# Reshaping a minibinder for an N-acetyltransferase

A tyrosine on one of the target's helices sits at the heart of this site, with the binder's long loop and second helix gathered around it. The target is an N-acetyltransferase from the Terrabacteria group, possibly just one domain, and the binder has 92 residues. Every structure and binding verdict here comes from computation rather than experiment.

Target sequence: MEYTYLDHELYIMKEEHHYLLHVTFPLYDTGVVNINHTFVDPSLRGQGVASKMMHETMKFLQSKDLKVVATCPYAVVWLKKHKEYQSMIRQDLMDHLGTECVI

Starting binder: VHLAYYYNFRPSKAVDDDIAEDMVKYLLRQARRLITILETSSDLDTTTRTTIISTIISMLNYVEELGEEYGAMSSDDAKESRRLRRQVRKLQ

Co-folded model of the target and the binder:
Amino acid sequence: MEYTYLDHELYIMKEEHHYLLHVTFPLYDTGVVNINHTFVDPSLRGQGVASKMMHETMKFLQSKDLKVVATCPYAVVWLKKHKEYQSMIRQDLMDHLGTECVI
Amino acid sequence: VHLAYYYNFRPSKAVDDDIAEDMVKYLLRQARRLITILETSSDLDTTTRTTIISTIISMLNYVEELGEEYGAMSSDDAKESRRLRRQVRKLQ
């Protein structure tokens, strides 16, 4: 199965209206997206799929020269553990989101 | 205070076992901060206030799911969750 990449989402769909995995990242500011939702189908849980999905998402955003804020709890915690993407995080804008979470 | 976070929060369903405890602690911190915003912000309109309350409740419900599904809540986390739920009820 292959990822589908759109301007503000990334997914793998098993069948119509049934995501196996899904990430949304709407525009927050010019050149900055907010990772605000992550989903992995329960059948794929416990296989490292969520982490692979996040790597794929960050590589896609990096290829578009986009910066990131996050409000999705999984994404926030995941990004704190993945320092290789730190330069993409707009921590200054995270404060404006009201999170005050240092990634 | 910037309100974009409250309008953009959606419960995640992408959880690895090894980070569920960190997610609980993060969500409790965010719920507490939102309660503080409700307590200290004098002129929030009704729609904004309702949205923030709904978001806090969603966060606390998700913490309970993480606790039930992954055993991710310590005794202290459970006490904090109950305390925050009581606080948000007083603000409704």

That tyrosine is target Tyr74. Each round mutates the parent, meaning the best design so far, and is compared with it. Mutations are always in the binder, and target residues are identified as such.

## Round 1: p.His2Asn and p.Ala4Glu

Q: What verdict would you give this pair for binding the target?

A: Favourable; predicted binding goes up, and this becomes the parent. Near the binder's N-terminus, His2 rests against target His96, whereas Asn2 only grazes that area. In helix 1, Glu4 brushes target Tyr28 where Ala4 brushed target Leu97. Asp18 gains a backbone hydrogen bond to target Lys81, but Ser12 loses its bond to target Thr38. These contacts neither explain the gain nor single out either mutation.

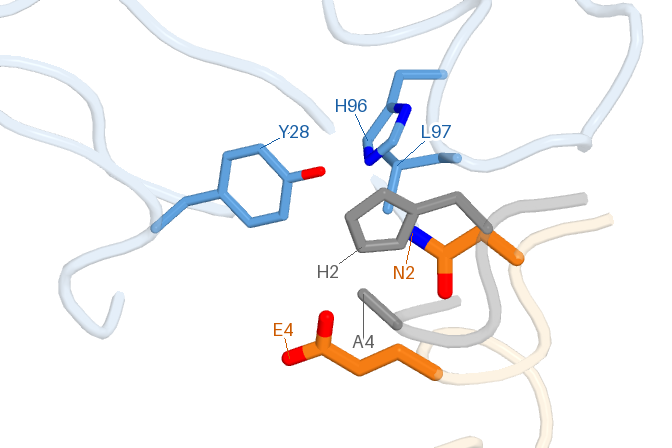
p.His2Asn and p.Ala4Glu near target Tyr28, His96 and Leu97, with old side chains gray, new ones orange and target residues blue. Only one of the repeated predictions is pictured each time, with dashes for its possible hydrogen bonds; some don't hold up in repeat predictions, and the text doesn't count them.

## Round 2: p.Ser12Glu

Q: Is my colleague right that p.Ser12Glu binds more poorly than the parent?

A: Yes, according to the prediction. Loop residue Ser12 lightly touches target His37, Thr38, Cys72 and Pro73. Glutamate keeps only the histidine and threonine, and binder Gln30 loses its hydrogen bond to the target Thr99 backbone. A longer side chain may fit poorly here.

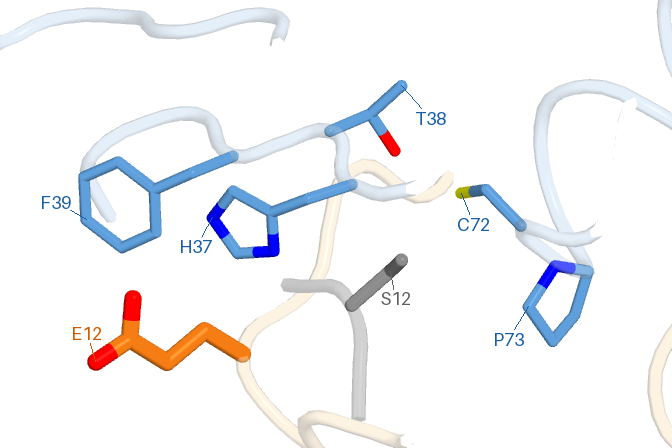
p.Ser12Glu beside target His37, Thr38, Cys72 and Pro73.

## Round 3: p.Ile19Leu

Q: I'm worried p.Ile19Leu might wreck binding. Should I be?

A: No, it seems to leave predicted binding alone, and the parent stays. Ile19, in the loop, lies against target Tyr74, Val77 and Lys81. Leucine keeps these and adds target Trp78, suggesting that either branched hydrophobe suits the patch.

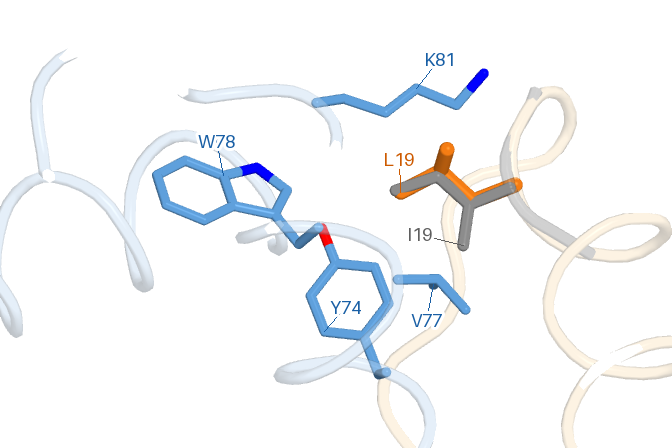
p.Ile19Leu with target Tyr74, Val77, Trp78 and Lys81.

## Round 4: p.Arg10Asn and p.Ser12Glu

Q: Would this variant bind less well than the parent?

A: Yes, less well in the model. In the loop, Asn10 replaces arginine's packing against target His37 with a hydrogen bond, and Glu12 leans on the same histidine. Glu12 is unfavourable alone, and Asn10 does not rescue it.

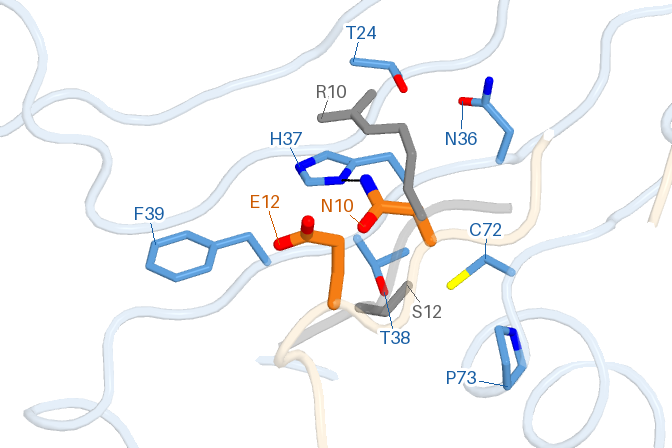
p.Arg10Asn and p.Ser12Glu around target Asn36, His37 and Thr38.

## Round 5: p.Asn2Asp and p.Ala14Lys

Q: Is binding enhanced by this pair?

A: No, it is predicted to be greatly diminished. Asp2, like asparagine, makes only glancing contact. Loop residue Ala14 nestles against target Thr38, Phe39 and Tyr74, with a backbone hydrogen bond to the threonine; Lys14 meets target Pro42 instead. The binder shifts, and Asp16 loses target Tyr74. Lysine is plausibly too large, though it is not tested alone.

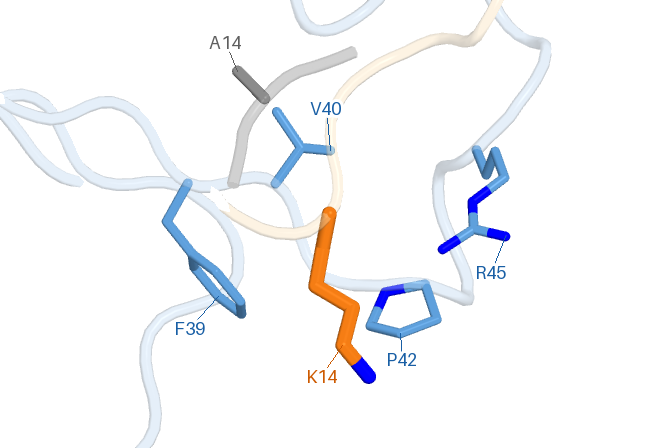
p.Ala14Lys near target Phe39, Val40 and Pro42, with the old binder laid onto the new pose.

## Round 6: p.Glu4Tyr

Q: Might you tell me whether p.Glu4Tyr makes this a weaker binder?

A: Not weaker, just about equivalent in the prediction, so Glu4 stays. Where glutamate skims target Tyr28, the tyrosine packs against it and target Leu97, and hydrogen-bonds to target Asn34. The extra contact brings no clear benefit.

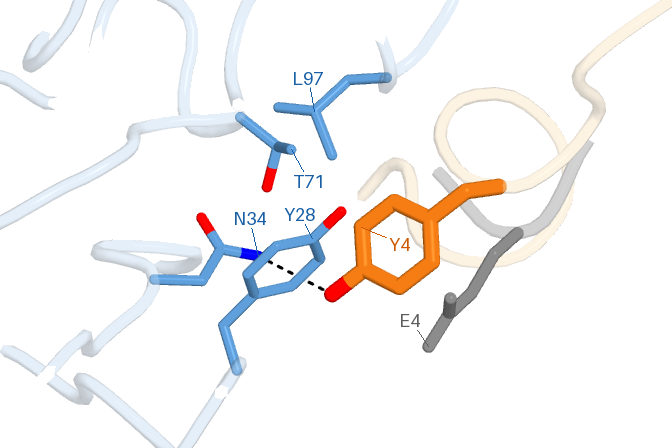
p.Glu4Tyr among target Tyr28, Asn34 and Leu97.

## Round 7: p.Asp22Met

Q: How would you judge p.Asp22Met?

A: Unfavourable; computed binding goes down. Asp22, in helix 2, touches target Val77 and forms a salt bridge with target Lys81. Methionine packs against both but cannot pair charges. Asp18 takes up a bridge to that lysine, apparently without making up the loss.

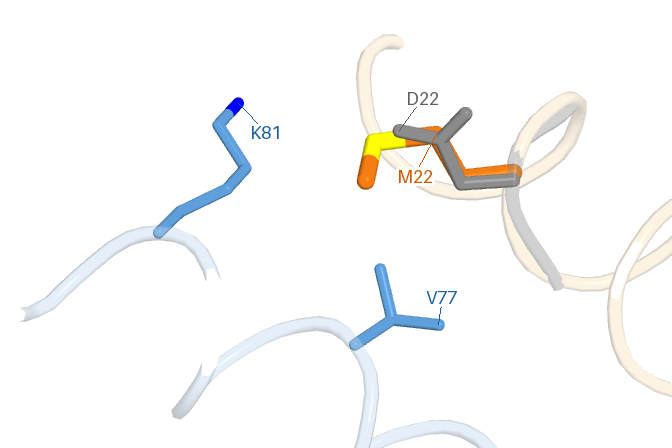
p.Asp22Met beside target Val77 and Lys81.

## Round 8: p.Arg33Ala

Q: My colleague thinks p.Arg33Ala binds more poorly. Do you agree?

A: Yes, the model sides with your colleague. From helix 2, Arg33 hydrogen-bonds to the target Gly98 backbone and pairs with target Glu100. Alanine makes no lasting contact, and Tyr5, Tyr26 and Gln30 also lose contacts with this target loop. Arginine's reach and charge probably anchor the region.

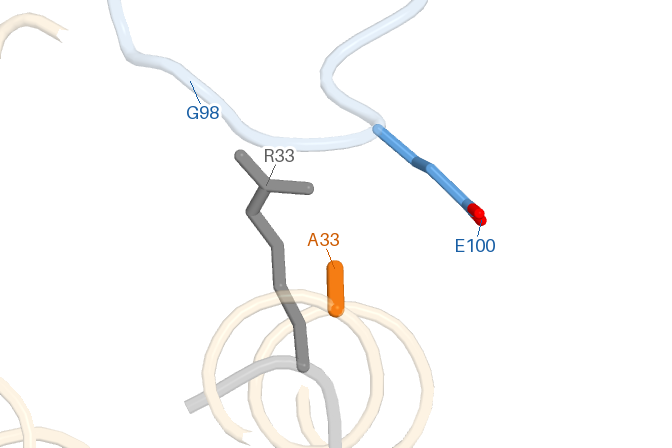
p.Arg33Ala opposite target Gly98 and Glu100.

## Round 9: p.Tyr6Ser and p.Arg10Val

Q: Should I worry that this pair might wreck binding?

A: Yes, binding is predicted to worsen sharply. In helix 1, Ser6 gives up tyrosine's light touch on target Gly98 and Thr99. Val10 hardly reaches target His37, which arginine lies against, and the binder shifts. Either shortened side chain could be responsible.

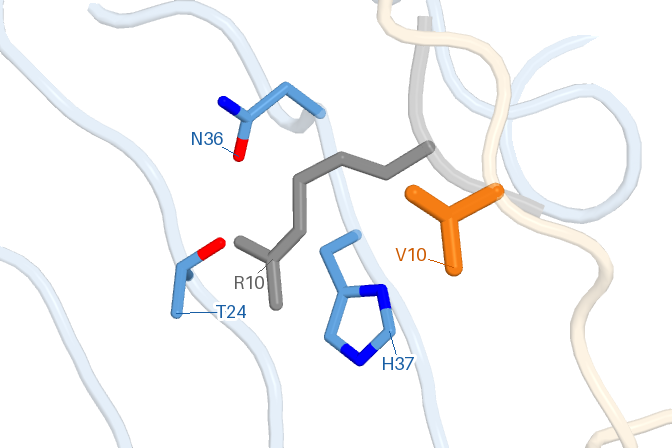
p.Arg10Val near target Thr24, Asn36 and His37.

## Round 10: p.Val15Glu

Q: Would p.Val15Glu bind less well than the parent?

A: Yes, far less well by prediction. Val15, in the loop, grazes target Ala50 and Tyr74. Glutamate instead forms a salt bridge with target Arg45, while Tyr5 and Gln30 lose target Thr99, and Met23 loses target Val77. The new charge pair may come at the expense of the wider fit.

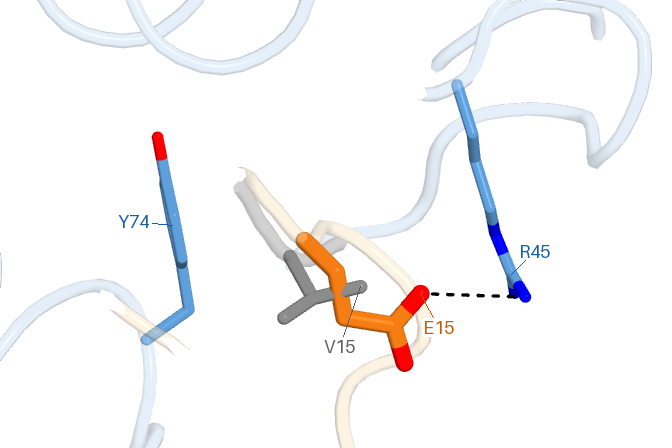
p.Val15Glu with target Arg45 and Tyr74.

## Round 11: p.Asp16Trp and p.Tyr70Trp

Q: Do these tryptophans enhance binding?

A: No, modelled binding is much diminished. Loop residue Asp16 packs against and hydrogen-bonds to target Tyr74, whereas Trp16 finds no stable contact. In helix 3, Trp70 exchanges tyrosine's hydrogen bond to target Arg45 for packing there and at target Gly46. Either lost bond could matter.

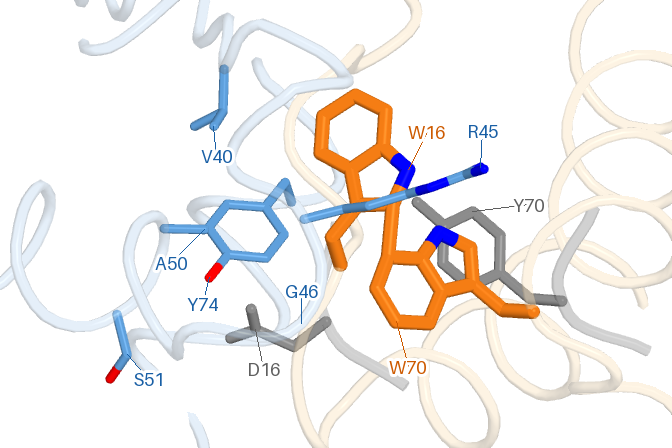
p.Asp16Trp and p.Tyr70Trp with target Arg45, Gly46 and Tyr74.

## Round 12: p.Tyr5Arg

Q: I was wondering whether p.Tyr5Arg weakens the binder.

A: Yes, it is a weaker binder in the prediction. Tyr5, in helix 1, lies against target Thr71 and Thr99. Arginine moves to target Leu97, and Gln30 loses its bond to target Thr99. A broad ring probably covers the threonines better than a flexible, charged chain.

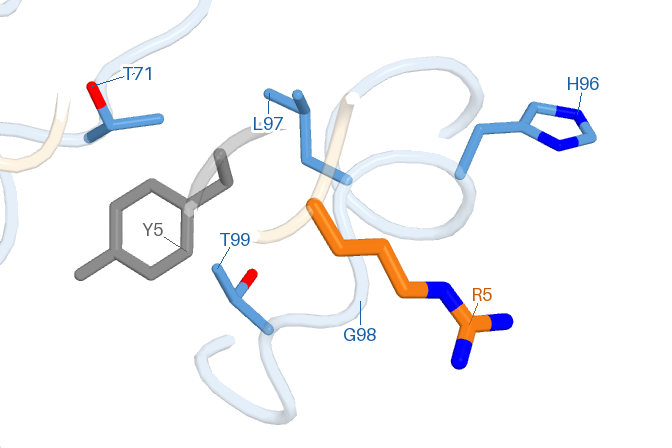
p.Tyr5Arg among target Thr71, Leu97 and Thr99.

## Round 13: p.Arg33Gly and p.Glu69Gln

Q: What is your verdict on this pair?

A: Unfavourable; predicted binding falls. Gly33 abandons target Gly98 and Glu100, and in helix 3, neutral Gln69 loses glutamate's salt bridge with target Arg45. The result agrees with p.Arg33Ala, leaving the share of Gln69 uncertain.

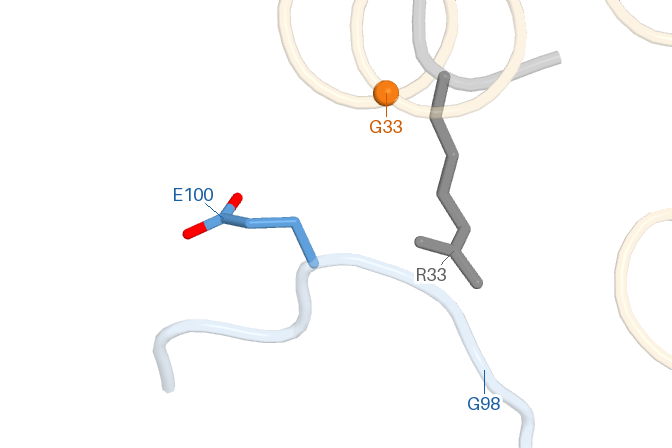
p.Arg33Gly opposite target Gly98 and Glu100.

## Round 14: p.Tyr70Lys

Q: Is it true, as my colleague thinks, that p.Tyr70Lys binds more poorly?

A: Yes, much more poorly in the model. Lysine replaces the hydrogen bond to target Arg45 with a neighbouring positive charge. The binder shifts, Lys13 loses its backbone bond to target Thr38, and Ala14 leaves target Tyr74. Repulsion is a likely cause.

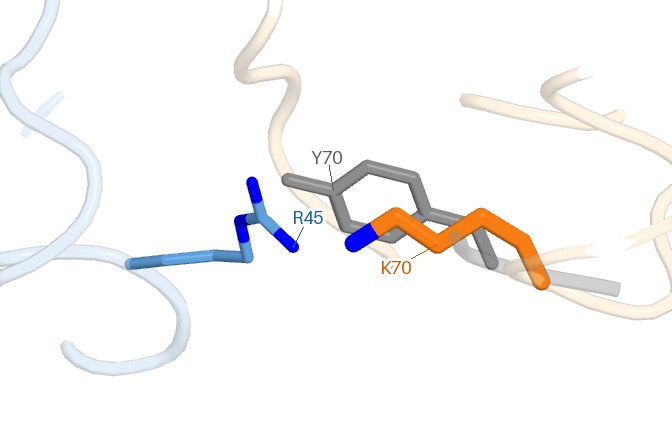
p.Tyr70Lys beside target Arg45.

## Round 15: p.Ser12Gln

Q: I'm worried about p.Ser12Gln. Should I be?

A: Yes, binding is expected to worsen. Glutamine improves on serine's light contacts, hydrogen-bonding to the target Thr38 backbone and packing against target Cys72. However, Lys13 loses its own bond to that backbone, and Asp16 stops packing against target Tyr74. With glutamate also unfavourable, size looks more important than charge.

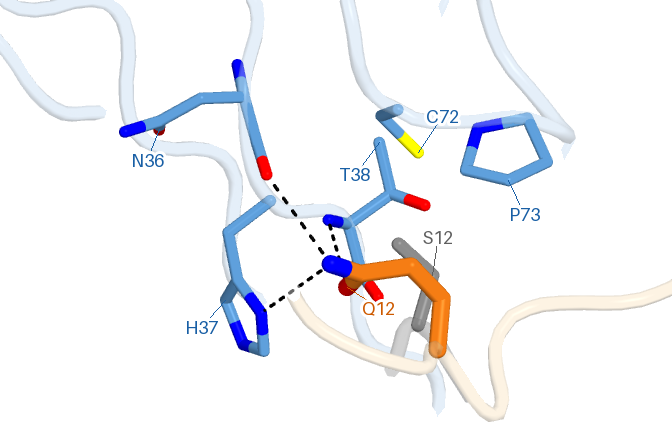
p.Ser12Gln near target His37, Thr38 and Cys72.

## Round 16: p.Asn2His and p.Pro11Gln

Q: Would this variant bind less well than the parent?

A: Yes, less well as computed. His2 restores packing against target His96, while Gln11, like proline, only brushes target His37. The contacts do not explain the decline, which could reflect the reversion or a loop loosened by losing proline.

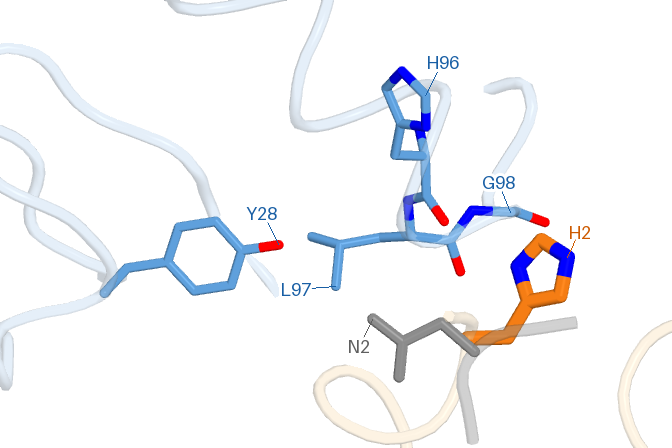
p.Asn2His near target Tyr28, His96 and Leu97.

## Round 17: p.Tyr5His and p.Ser12Phe

Q: Is binding enhanced by these mutations?

A: No, predicted binding is greatly diminished. His5 loses tyrosine's hold on target Thr71 and Thr99. Bulky Phe12 merely grazes target Thr38 and Arg45, and Lys13 loses its backbone bond to that threonine. Both positions have proved sensitive, so blame cannot be divided.

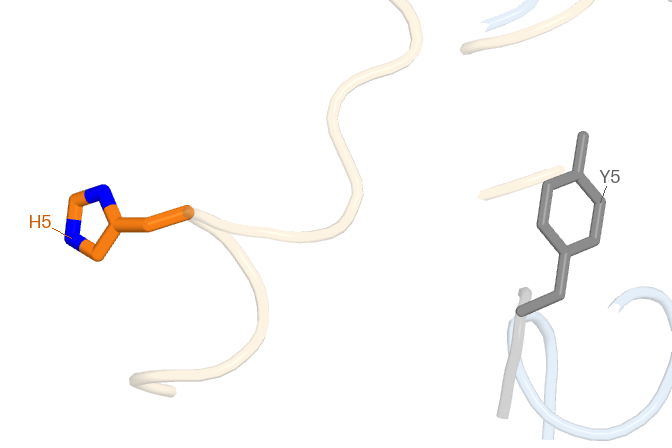
p.Tyr5His with the old binder laid onto the new pose and no target residue close enough to draw.

## Round 18: p.Gln30Arg

Q: Could you tell me whether p.Gln30Arg makes a weaker binder?

A: Yes, it is predicted to be weaker. Gln30, in helix 2, hydrogen-bonds to the target Thr99 backbone. Arginine keeps that bond and adds one to target Gly98, plus a salt bridge with target Glu100. These gains do not explain the outcome, although competition with Arg33 for the same partners is possible.

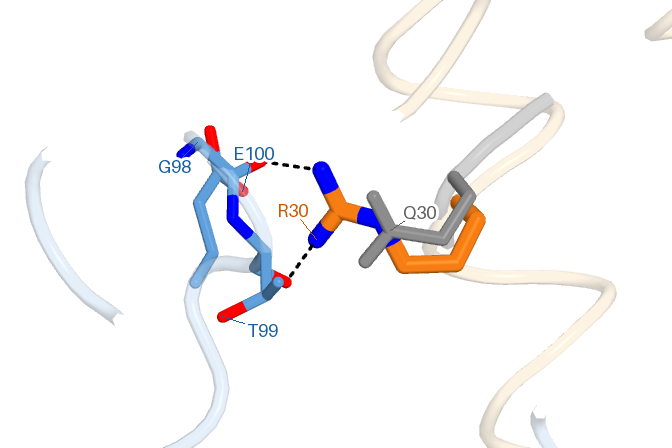
p.Gln30Arg with target Gly98, Thr99 and Glu100.

## Round 19: p.Phe9Met

Q: What verdict would you give p.Phe9Met?

A: Favourable; predicted binding goes up, and this becomes the parent. Loop residue Phe9 rests on target Pro73, while methionine reaches both that proline and target Thr71. Asn8 and Arg10 gain backbone hydrogen bonds to target Asn34 and Asn36, respectively, though helix 2 loses some packing. The flexible side chain may let the loop settle against the target strand.

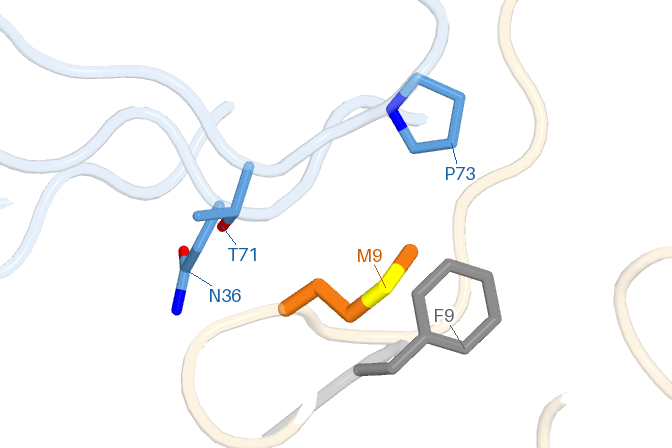
p.Phe9Met with target Asn36, Thr71 and Pro73.

## The resulting design

The best design carries p.His2Asn, p.Ala4Glu and p.Phe9Met. It is predicted to bind far better than the starting binder, with a confidently modelled interface.

Final binder: VNLEYYYNMRPSKAVDDDIAEDMVKYLLRQARRLITILETSSDLDTTTRTTIISTIISMLNYVEELGEEYGAMSSDDAKESRRLRRQVRKLQ

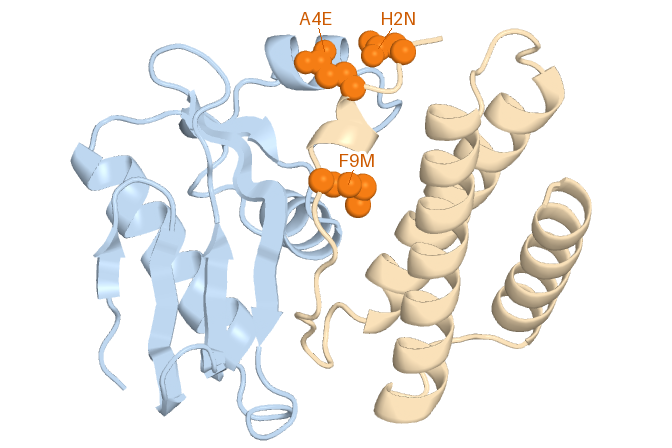
The final complex, with the target pale blue, the binder pale orange and side chains that differ from the start as orange spheres.

## What this target wants

The predictions favour a binder loop whose backbone hydrogen-bonds along the target strand from Asn36 to Val40. They favour flexible, hydrophobic methionine at binder position 9 and small serine at 12. Mutations tested only in pairs tentatively support keeping Arg10, Ala14 and Asp16.

The target surface around Pro73, Tyr74 and Val77 takes hydrophobic packing from isoleucine or leucine at binder position 19, alongside Met23, Tyr26 and Leu27, which are never varied. Binder Tyr5 covers target Thr71 and Thr99. Nearby, Asn2 and Glu4 are favoured as a pair, with tyrosine also tolerated at 4.

Around this core, the predictions favour complementary partners: Asp22 for target Lys81, Arg33 for target Glu100, and Tyr70, probably with Glu69, for target Arg45. They disfavour larger side chains at binder position 12, glutamate at 15, arginine at 5 or 30, and positive charge at 70. An added hydrogen bond or salt bridge is not enough by itself, so always check what the rest of the interface gives up.